Designing a minibinder for an Acinetobacter chaperone

The target is a molecular chaperone from Acinetobacter, possibly just one domain of it, with this sequence: MNLVIFHSFTQRLRVFIYCFSIFFMLPNSSYADLAFDNKTRFIMKKKRMPIIIQNLTENETLVLATLDQPNNISDNIPVTLNTPMIKLEPNSKKSIDILYKGFGLPLDRESFFILSIQEIPKKIENKNSIKFALNHKFKVFYRPNFIIKYNQSNALQWIKENKNSKIKIKNLSPYYITLSRIKDGNNKCNFMVEHMMISPFSDSELNLTCETNYINYSLVTDEGNYLPYQVNIKSNINVPFKSEY

The starting design is a 63-residue minibinder: EEEEEIIKKIKVDGKEIIVTYKNKKAKIEIPGKPPIITDDKKVVVKIKNDDYEKEVEIIIQLI

The predicted pose of the binder on its target:
Amino acid sequence: MNLVIFHSFTQRLRVFIYCFSIFFMLPNSSYADLAFDNKTRFIMKKKRMPIIIQNLTENETLVLATLDQPNNISDNIPVTLNTPMIKLEPNSKKSIDILYKGFGLPLDRESFFILSIQEIPKKIENKNSIKFALNHKFKVFYRPNFIIKYNQSNALQWIKENKNSKIKIKNLSPYYITLSRIKDGNNKCNFMVEHMMISPFSDSELNLTCETNYINYSLVTDEGNYLPYQVNIKSNINVPFKSEY
Amino acid sequence: EEEEEIIKKIKVDGKEIIVTYKNKKAKIEIPGKPPIITDDKKVVVKIKNDDYEKEVEIIIQLI
Repeated sequence: MNLVIFHSFTQRLRVFIYCFSIFFMLPNSSYADLAFDNKTRFIMKKKRMPIIIQNLTENETLVLATLDQPNNISDNIPVTLNTPMIKLEPNSKKSIDILYKGFGLPLDRESFFILSIQEIPKKIENKNSIKFALNHKFKVFYRPNFIIKYNQSNALQWIKENKNSKIKIKNLSPYYITLSRIKDGNNKCNFMVEHMMISPFSDSELNLTCETNYINYSLVTDEGNYLPYQVNIKSNINVPFKSEY
Repeated sequence: EEEEEIIKKIKVDGKEIIVTYKNKKAKIEIPGKPPIITDDKKVVVKIKNDDYEKEVEIIIQLI
């Protein structure tokens, strides 16, 4: 071997080491990447609703599903899953069904559940390692056939309480109404409430840091989209608004 | 002794979480938040995207 060969060899070794280091530094995507057909929430209108789960990786993954009702600790919720566990082959799709037995939920309003889809972590390696396990939590609304469609912005009543910069928001509808990115419409108060869900025929409170007559917010649609509005608290008039800022 | 540095990352809803384990401590970096530094071997981080929630469980396995 001569000096030119050694120099060329060390240059190629450096490139190999850089490529090996880049490959070694890449995140380990052996944890399952699950897709849910771009859904962020589920609206159940019938007694059966399939949840489509796709494994986007080259690795087999095991999925554990659970369903609960957060405000009702009863063991006798009338909604269940057809199977709590599925195995997903690489790059495959399977479904888990949410099943309602047809009675036991109110007919005059939505009912709310949380679906948890948990990726079961793979067996731990025989070397020092960092592992990731994902649990996906989705809102599920059971919507009886008898409730009528409602313009959700018109279903809210905003009541300003005089002494404490408090606003009571009443939901006059049979729907769960989710408000997002609630902030001062005049940008004088620096507050932000990122998320508030108001139960059917119920209310919630918004505590302000200062006086305002205008509130900006977004409604979350069935599709998970955001519809921006501004409300005048005195008149309760809601107008569509461009709220990206 | 041997001070092995382990770095792994995961992308969740467009946010890249970076976990570095060195000197018996884990550093968890989440975009837009201060880093978490801990000696716990199991940490749960919540990623909220407006209407739904993901929990990322970070497990440090030492042999």

The site centres on a target strand that presents the hydrophobic Ile130, Phe132 and Leu134, with polar and charged residues nearby. The binder meets it with its first, second and sixth strands. All structures and effects on binding described here come from computation, not experiment. Each mutant is compared with the baseline, the best design so far. Substitutions are always in the binder, and their contact partners belong to the target.

What happens when Val19 to Ile, in the second strand, is paired with Ile63 to Leu at the tail? Predicted affinity is lower. Ile19 still rests against target Ile130 and Phe132, while Leu63 meets Asn126 and Lys127 more closely and adds a backbone hydrogen bond to Asn128. These contacts do not explain the decline.

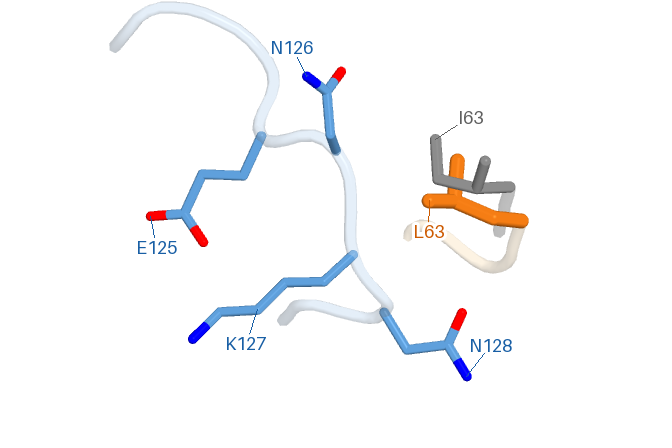
Binder Ile63 to Leu is shown near target Asn126, Lys127 and Asn128, with the old side chain gray, the new one orange and target residues blue. Dashes in these pictures mark polar contacts in a single prediction; only those that persist from model to model count as bonds in the text.

How do Ile58 to Asp and Ile59 to Tyr fare in the sixth strand? The mutant ranks far lower. The isoleucines only graze target Phe132 and Lys131, and the mutant cannot be placed reliably. A charge near Phe132 or a disturbed strand could be responsible.

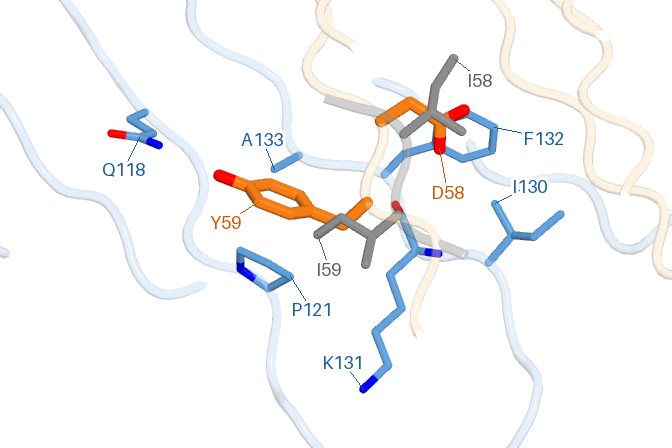
Binder Ile58 to Asp and Ile59 to Tyr are shown near target Lys131 and Phe132.

What about Ile6 to Val in the first strand, with Gln61 to Pro in the sixth? This pair ranks lower. Val6 keeps target Asn128 and Ile130, and Pro61 touches more than the glutamine does, but binder Ile10 loses Leu134. Proline lacks a backbone amide hydrogen and may suit the strand poorly.

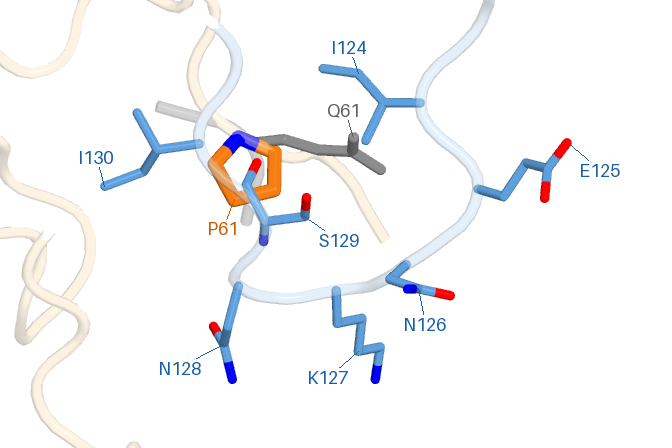
Binder Gln61 to Pro is shown near target Asn128, Ser129 and Ile130.

What follows from Ile6 to Leu, with Asp50 to Gly in a loop? Predicted affinity is much lower. Leu6 adds target Ser129 to its partners, Gly50 gives up faint contacts around Arg181, and binder Val19 loses Ile130. Disturbed hydrophobic packing is a possible cause.

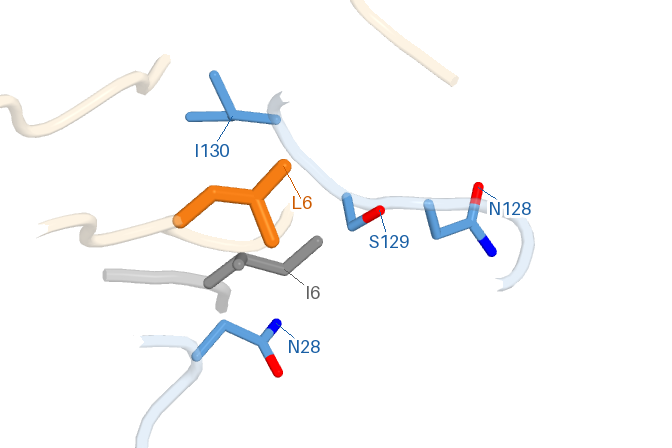
Binder Ile6 to Leu is shown near target Asn128, Ser129 and Ile130.

Where do Asp51 to Leu, in that loop, and Val56 to Gly, in the sixth strand, leave the design? It ranks lower. Leu51 settles against target Gly224 and Tyr226, where the aspartate only brushes Tyr226. Glycine, however, removes the contact with Leu134 and may loosen the strand.

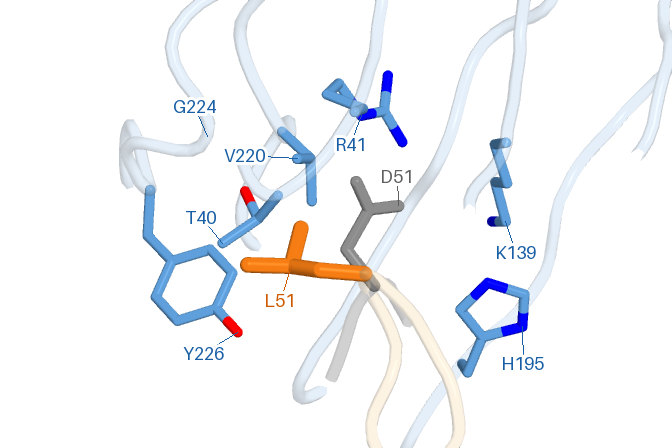
Binder Asp51 to Leu is shown near target Gly224 and Tyr226.

What if Val19 to Leu accompanies Ile63 to Tyr? Predicted affinity is far lower. Tyr63 reaches target Ile124, Ser129 and Lys131, but position 19 loses Ile130 and binder Ile6 loses Asn128. Gains at the tail apparently do not offset these losses.

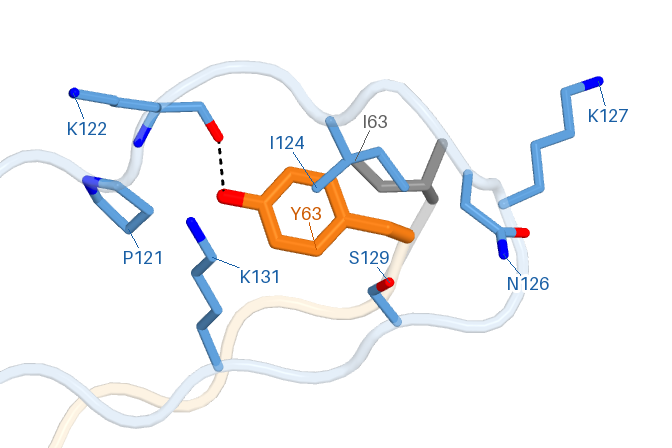
Binder Ile63 to Tyr is shown near target Ile124, Ser129 and Lys131, with the old binder laid onto the new pose.

How does Ile10 to Lys, in the first strand, fare with Ile63 to Val? Predicted affinity is higher, and both enter the baseline. Lys10 keeps target Phe132 and trades Leu134 for a salt bridge with Asp33, a setting that plausibly suits a long hydrocarbon stem with a positive tip. Val63 engages Asn126, Lys127 and Asn128, while binder Glu55 gains a hydrogen bond to Asn135. Neither substitution can be credited alone.

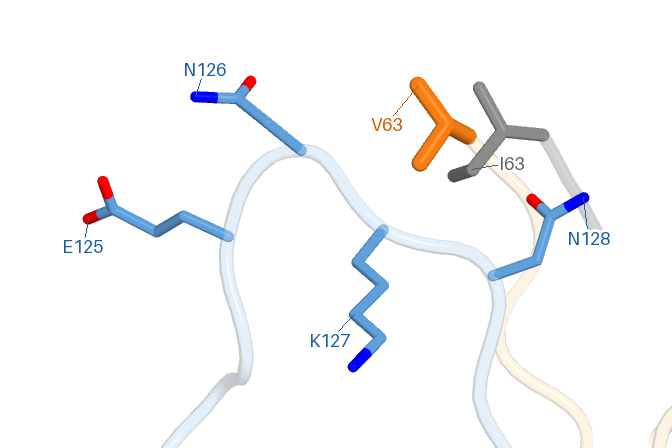
Binder Ile63 to Val is shown near target Asn126, Lys127 and Asn128.

What do Tyr52 to Leu and Glu57 to Phe do in the sixth strand? The mutant ranks higher and becomes the baseline. Leu52 preserves the contact with target Thr40. Phe57 keeps the backbone hydrogen bond with Ala133 and now also lies against that residue. Covering this small nonpolar side chain may help, though the two substitutions are not separated.

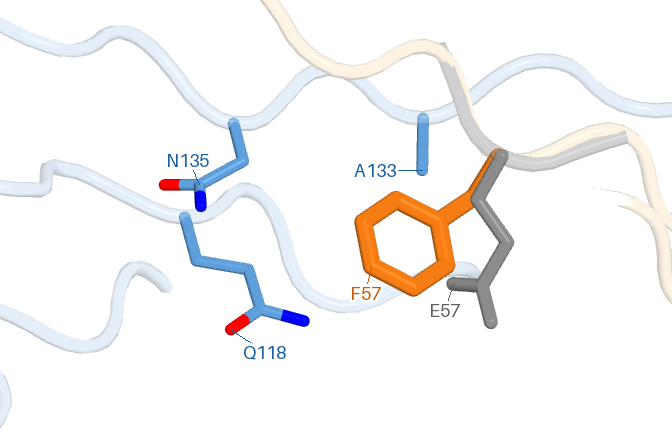
Binder Glu57 to Phe is shown near target Gln118, Ala133 and Asn135.

What comes of Lys8 to Gln, in the first strand, with Phe57 to Glu? The result ranks far lower. Position 8 retains target Ile130 but loses Phe132. The binder shifts, and the backbone of residue 57 pairs with Asn135 instead of Ala133, suggesting that the strand has slipped out of register.

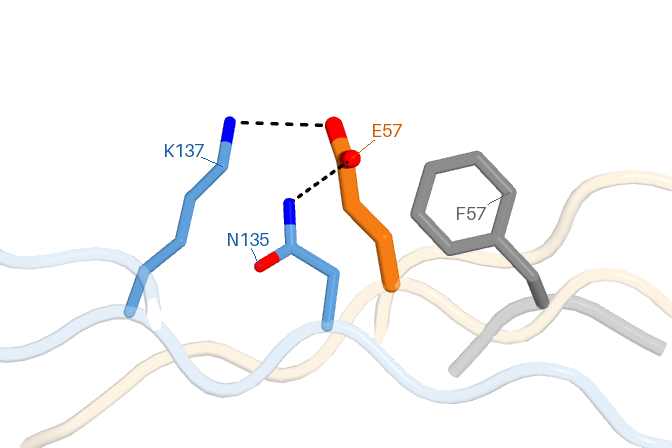
Binder Phe57 to Glu is shown near target Asn135 and Lys137, with the old binder laid onto the new pose.

And Val12 to Lys, in the first strand, with Leu52 to Trp? Predicted affinity is much lower. Trp52 still meets target Thr40. Lys12 leaves Leu134 and forms a salt bridge with Asp33, while binder Lys10 loses its own. The design seems to give up a hydrophobic contact merely to relocate a charge pair.

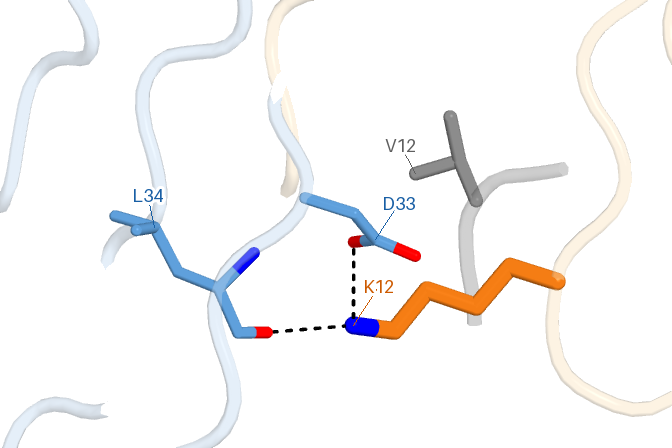
Binder Val12 to Lys is shown near target Asp33 and Leu34, with the old binder laid onto the new pose.

How does the baseline respond to Ile17 to Gln, in the second strand, and Phe57 to His? This mutant ranks far lower. Gln17 makes fuller contact with target Phe132, but the binder shifts and His57 pairs with Asn135. Binder Asp50 and Asp51 lose their salt bridges to Arg181 and Arg41. A polar residue at 57 may hold the register less well.

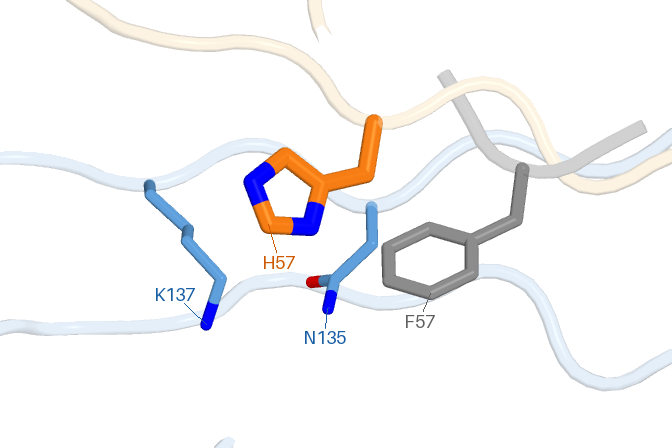
Binder Phe57 to His is shown near target Asn135 and Lys137, with the old binder laid onto the new pose.

What happens when Lys8 to Gln and Val19 to Ile come together? Predicted affinity is far lower. In the baseline, each position spans target Ile130 and Phe132. In the shifted mutant, Gln8 keeps only Ile130 and Ile19 only Phe132, which suggests that overlapping coverage matters.

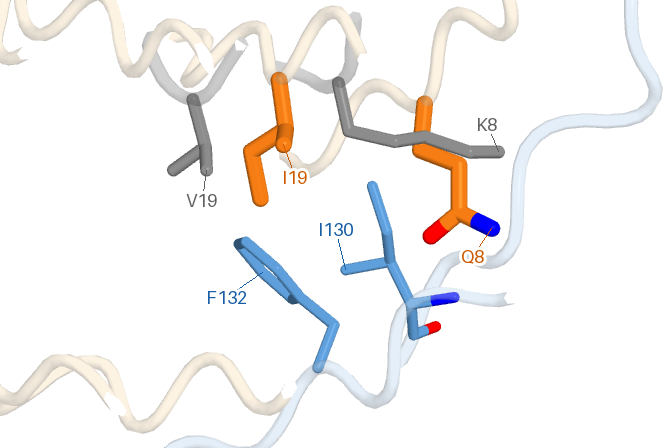
Binder Lys8 to Gln and Val19 to Ile are shown near target Ile130 and Phe132.

What is the effect of Val12 to Trp, with Lys54 to Gln in the sixth strand? The pair ranks lower. Trp12 only skims target Leu134, Gln54 loses the lysine's contact with His136, and the binder moves. Tryptophan may be too bulky for the valine's place.

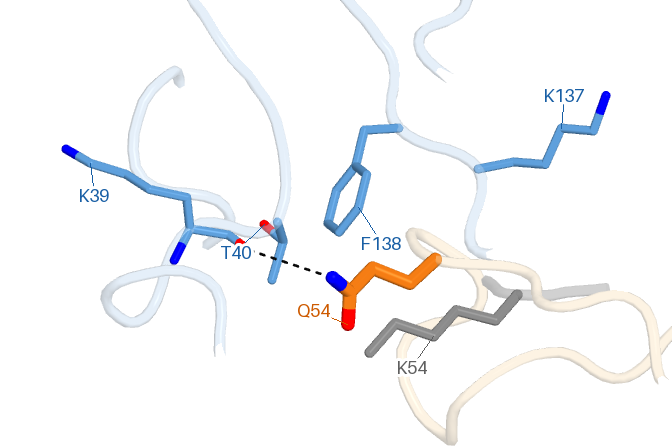
Binder Lys54 to Gln is shown near target Thr40, Lys137 and Phe138, with the old binder laid onto the new pose.

How do Lys10 to Val and Val63 to Lys compare with the baseline? They rank much lower. Val10 touches target Ala32 and Phe132 but cannot form the Asp33 salt bridge. Lys63 keeps its backbone bond to Asn128 while losing Asn126 and Lys127. Either loss could contribute.

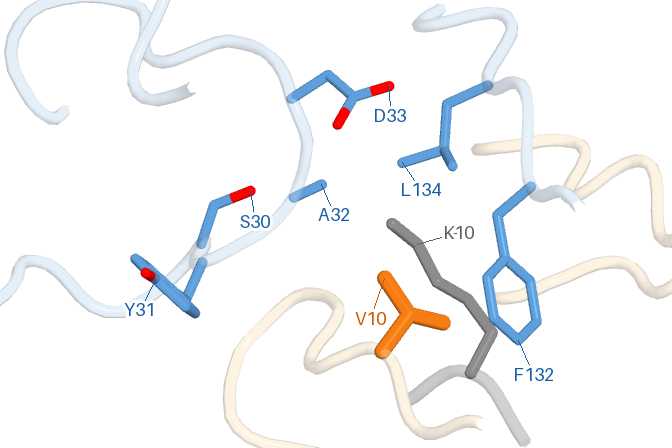
Binder Lys10 to Val is shown near target Ala32, Asp33 and Phe132.

What about Lys9 to Gly, in the first strand, with Asp50 to Phe? Predicted affinity is far lower. Position 9 has little contact either way. Phe50 leaves target Arg181 and Tyr226 for a patch around Phe138, the binder shifts, and the salt bridges from its Lys10 to Asp33 and its Asp51 to Arg41 disappear. The ring may pull the loop aside, or glycine may weaken the strand.

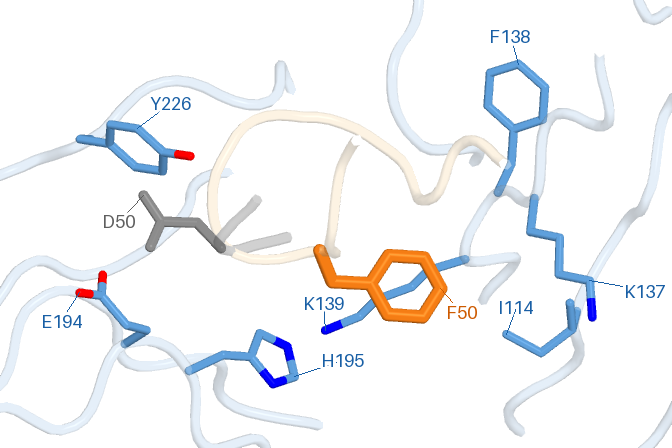
Binder Asp50 to Phe is shown near target Ile114, Phe138 and His195.

Where do Asp50 to Gly and Phe57 to Leu lead? Predicted affinity is about the same, and the baseline stays. Leu57 preserves both kinds of contact with target Ala133, so an aromatic ring seems unnecessary. Gly50 loses the Arg181 salt bridge but also removes a like charge near Glu194, and these effects may cancel. The earlier drop with Gly50 may therefore reflect Leu6 or the different baseline.

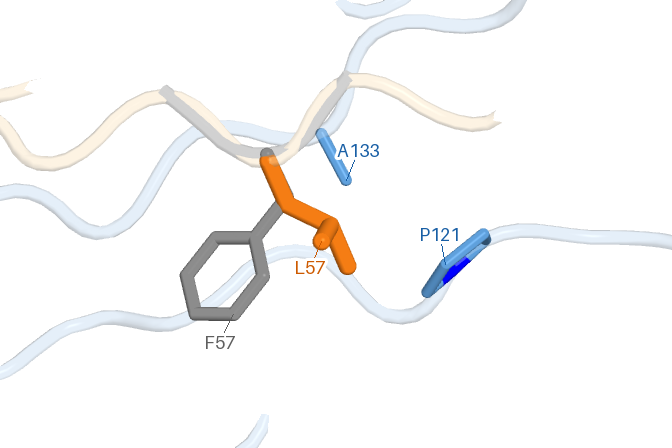
Binder Phe57 to Leu is shown near target Pro121 and Ala133, with the old binder laid onto the new pose.

The best design carries Ile10 to Lys, Tyr52 to Leu, Glu57 to Phe and Ile63 to Val. It ranks far higher than the start, and its interface is modelled with confidence. Its sequence is: EEEEEIIKKKKVDGKEIIVTYKNKKAKIEIPGKPPIITDDKKVVVKIKNDDLEKEVFIIIQLV

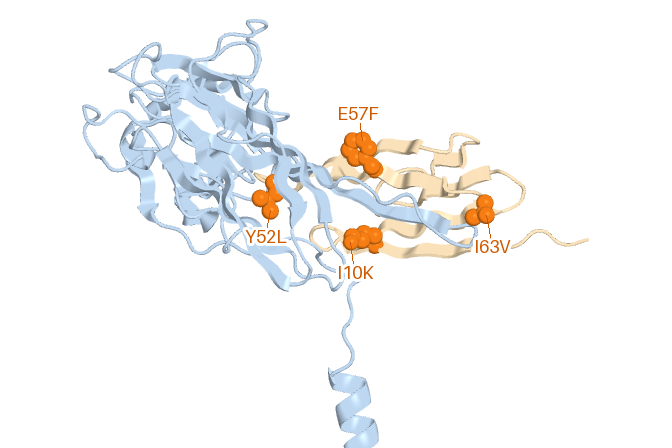
The final complex has the target in pale blue, the binder in pale orange and the side chains that differ from the start as orange spheres.

The predictions favor a binder that pairs a strand with the target's, using the backbones of Glu53, Glu55, Phe57, Ile59 and Gln61 along the target stretch from Lys137 to Ser129. Binder Ile6, Lys8, Val12, Val19, Val56 and Ile58 cover target Ile130, Phe132 and Leu134 with aliphatic surface. The favored side chains also include a lysine at 10 that reaches target Asp33, a nonpolar Phe or Leu at 57, and a compact valine at 63. Binder Asp51 pairs with target Arg41 and Lys139, whereas the charge at 50 appears dispensable.

Because the substitutions come in pairs, warnings about single positions are inferences. The predictions disfavor glycine or proline in the contacting strands, a charge at 58, polar residues at 57, glutamine at 8, and larger side chains at 12, 19 or 50. Above all, they disfavor new contacts that come at the cost of strand register or hydrophobic coverage.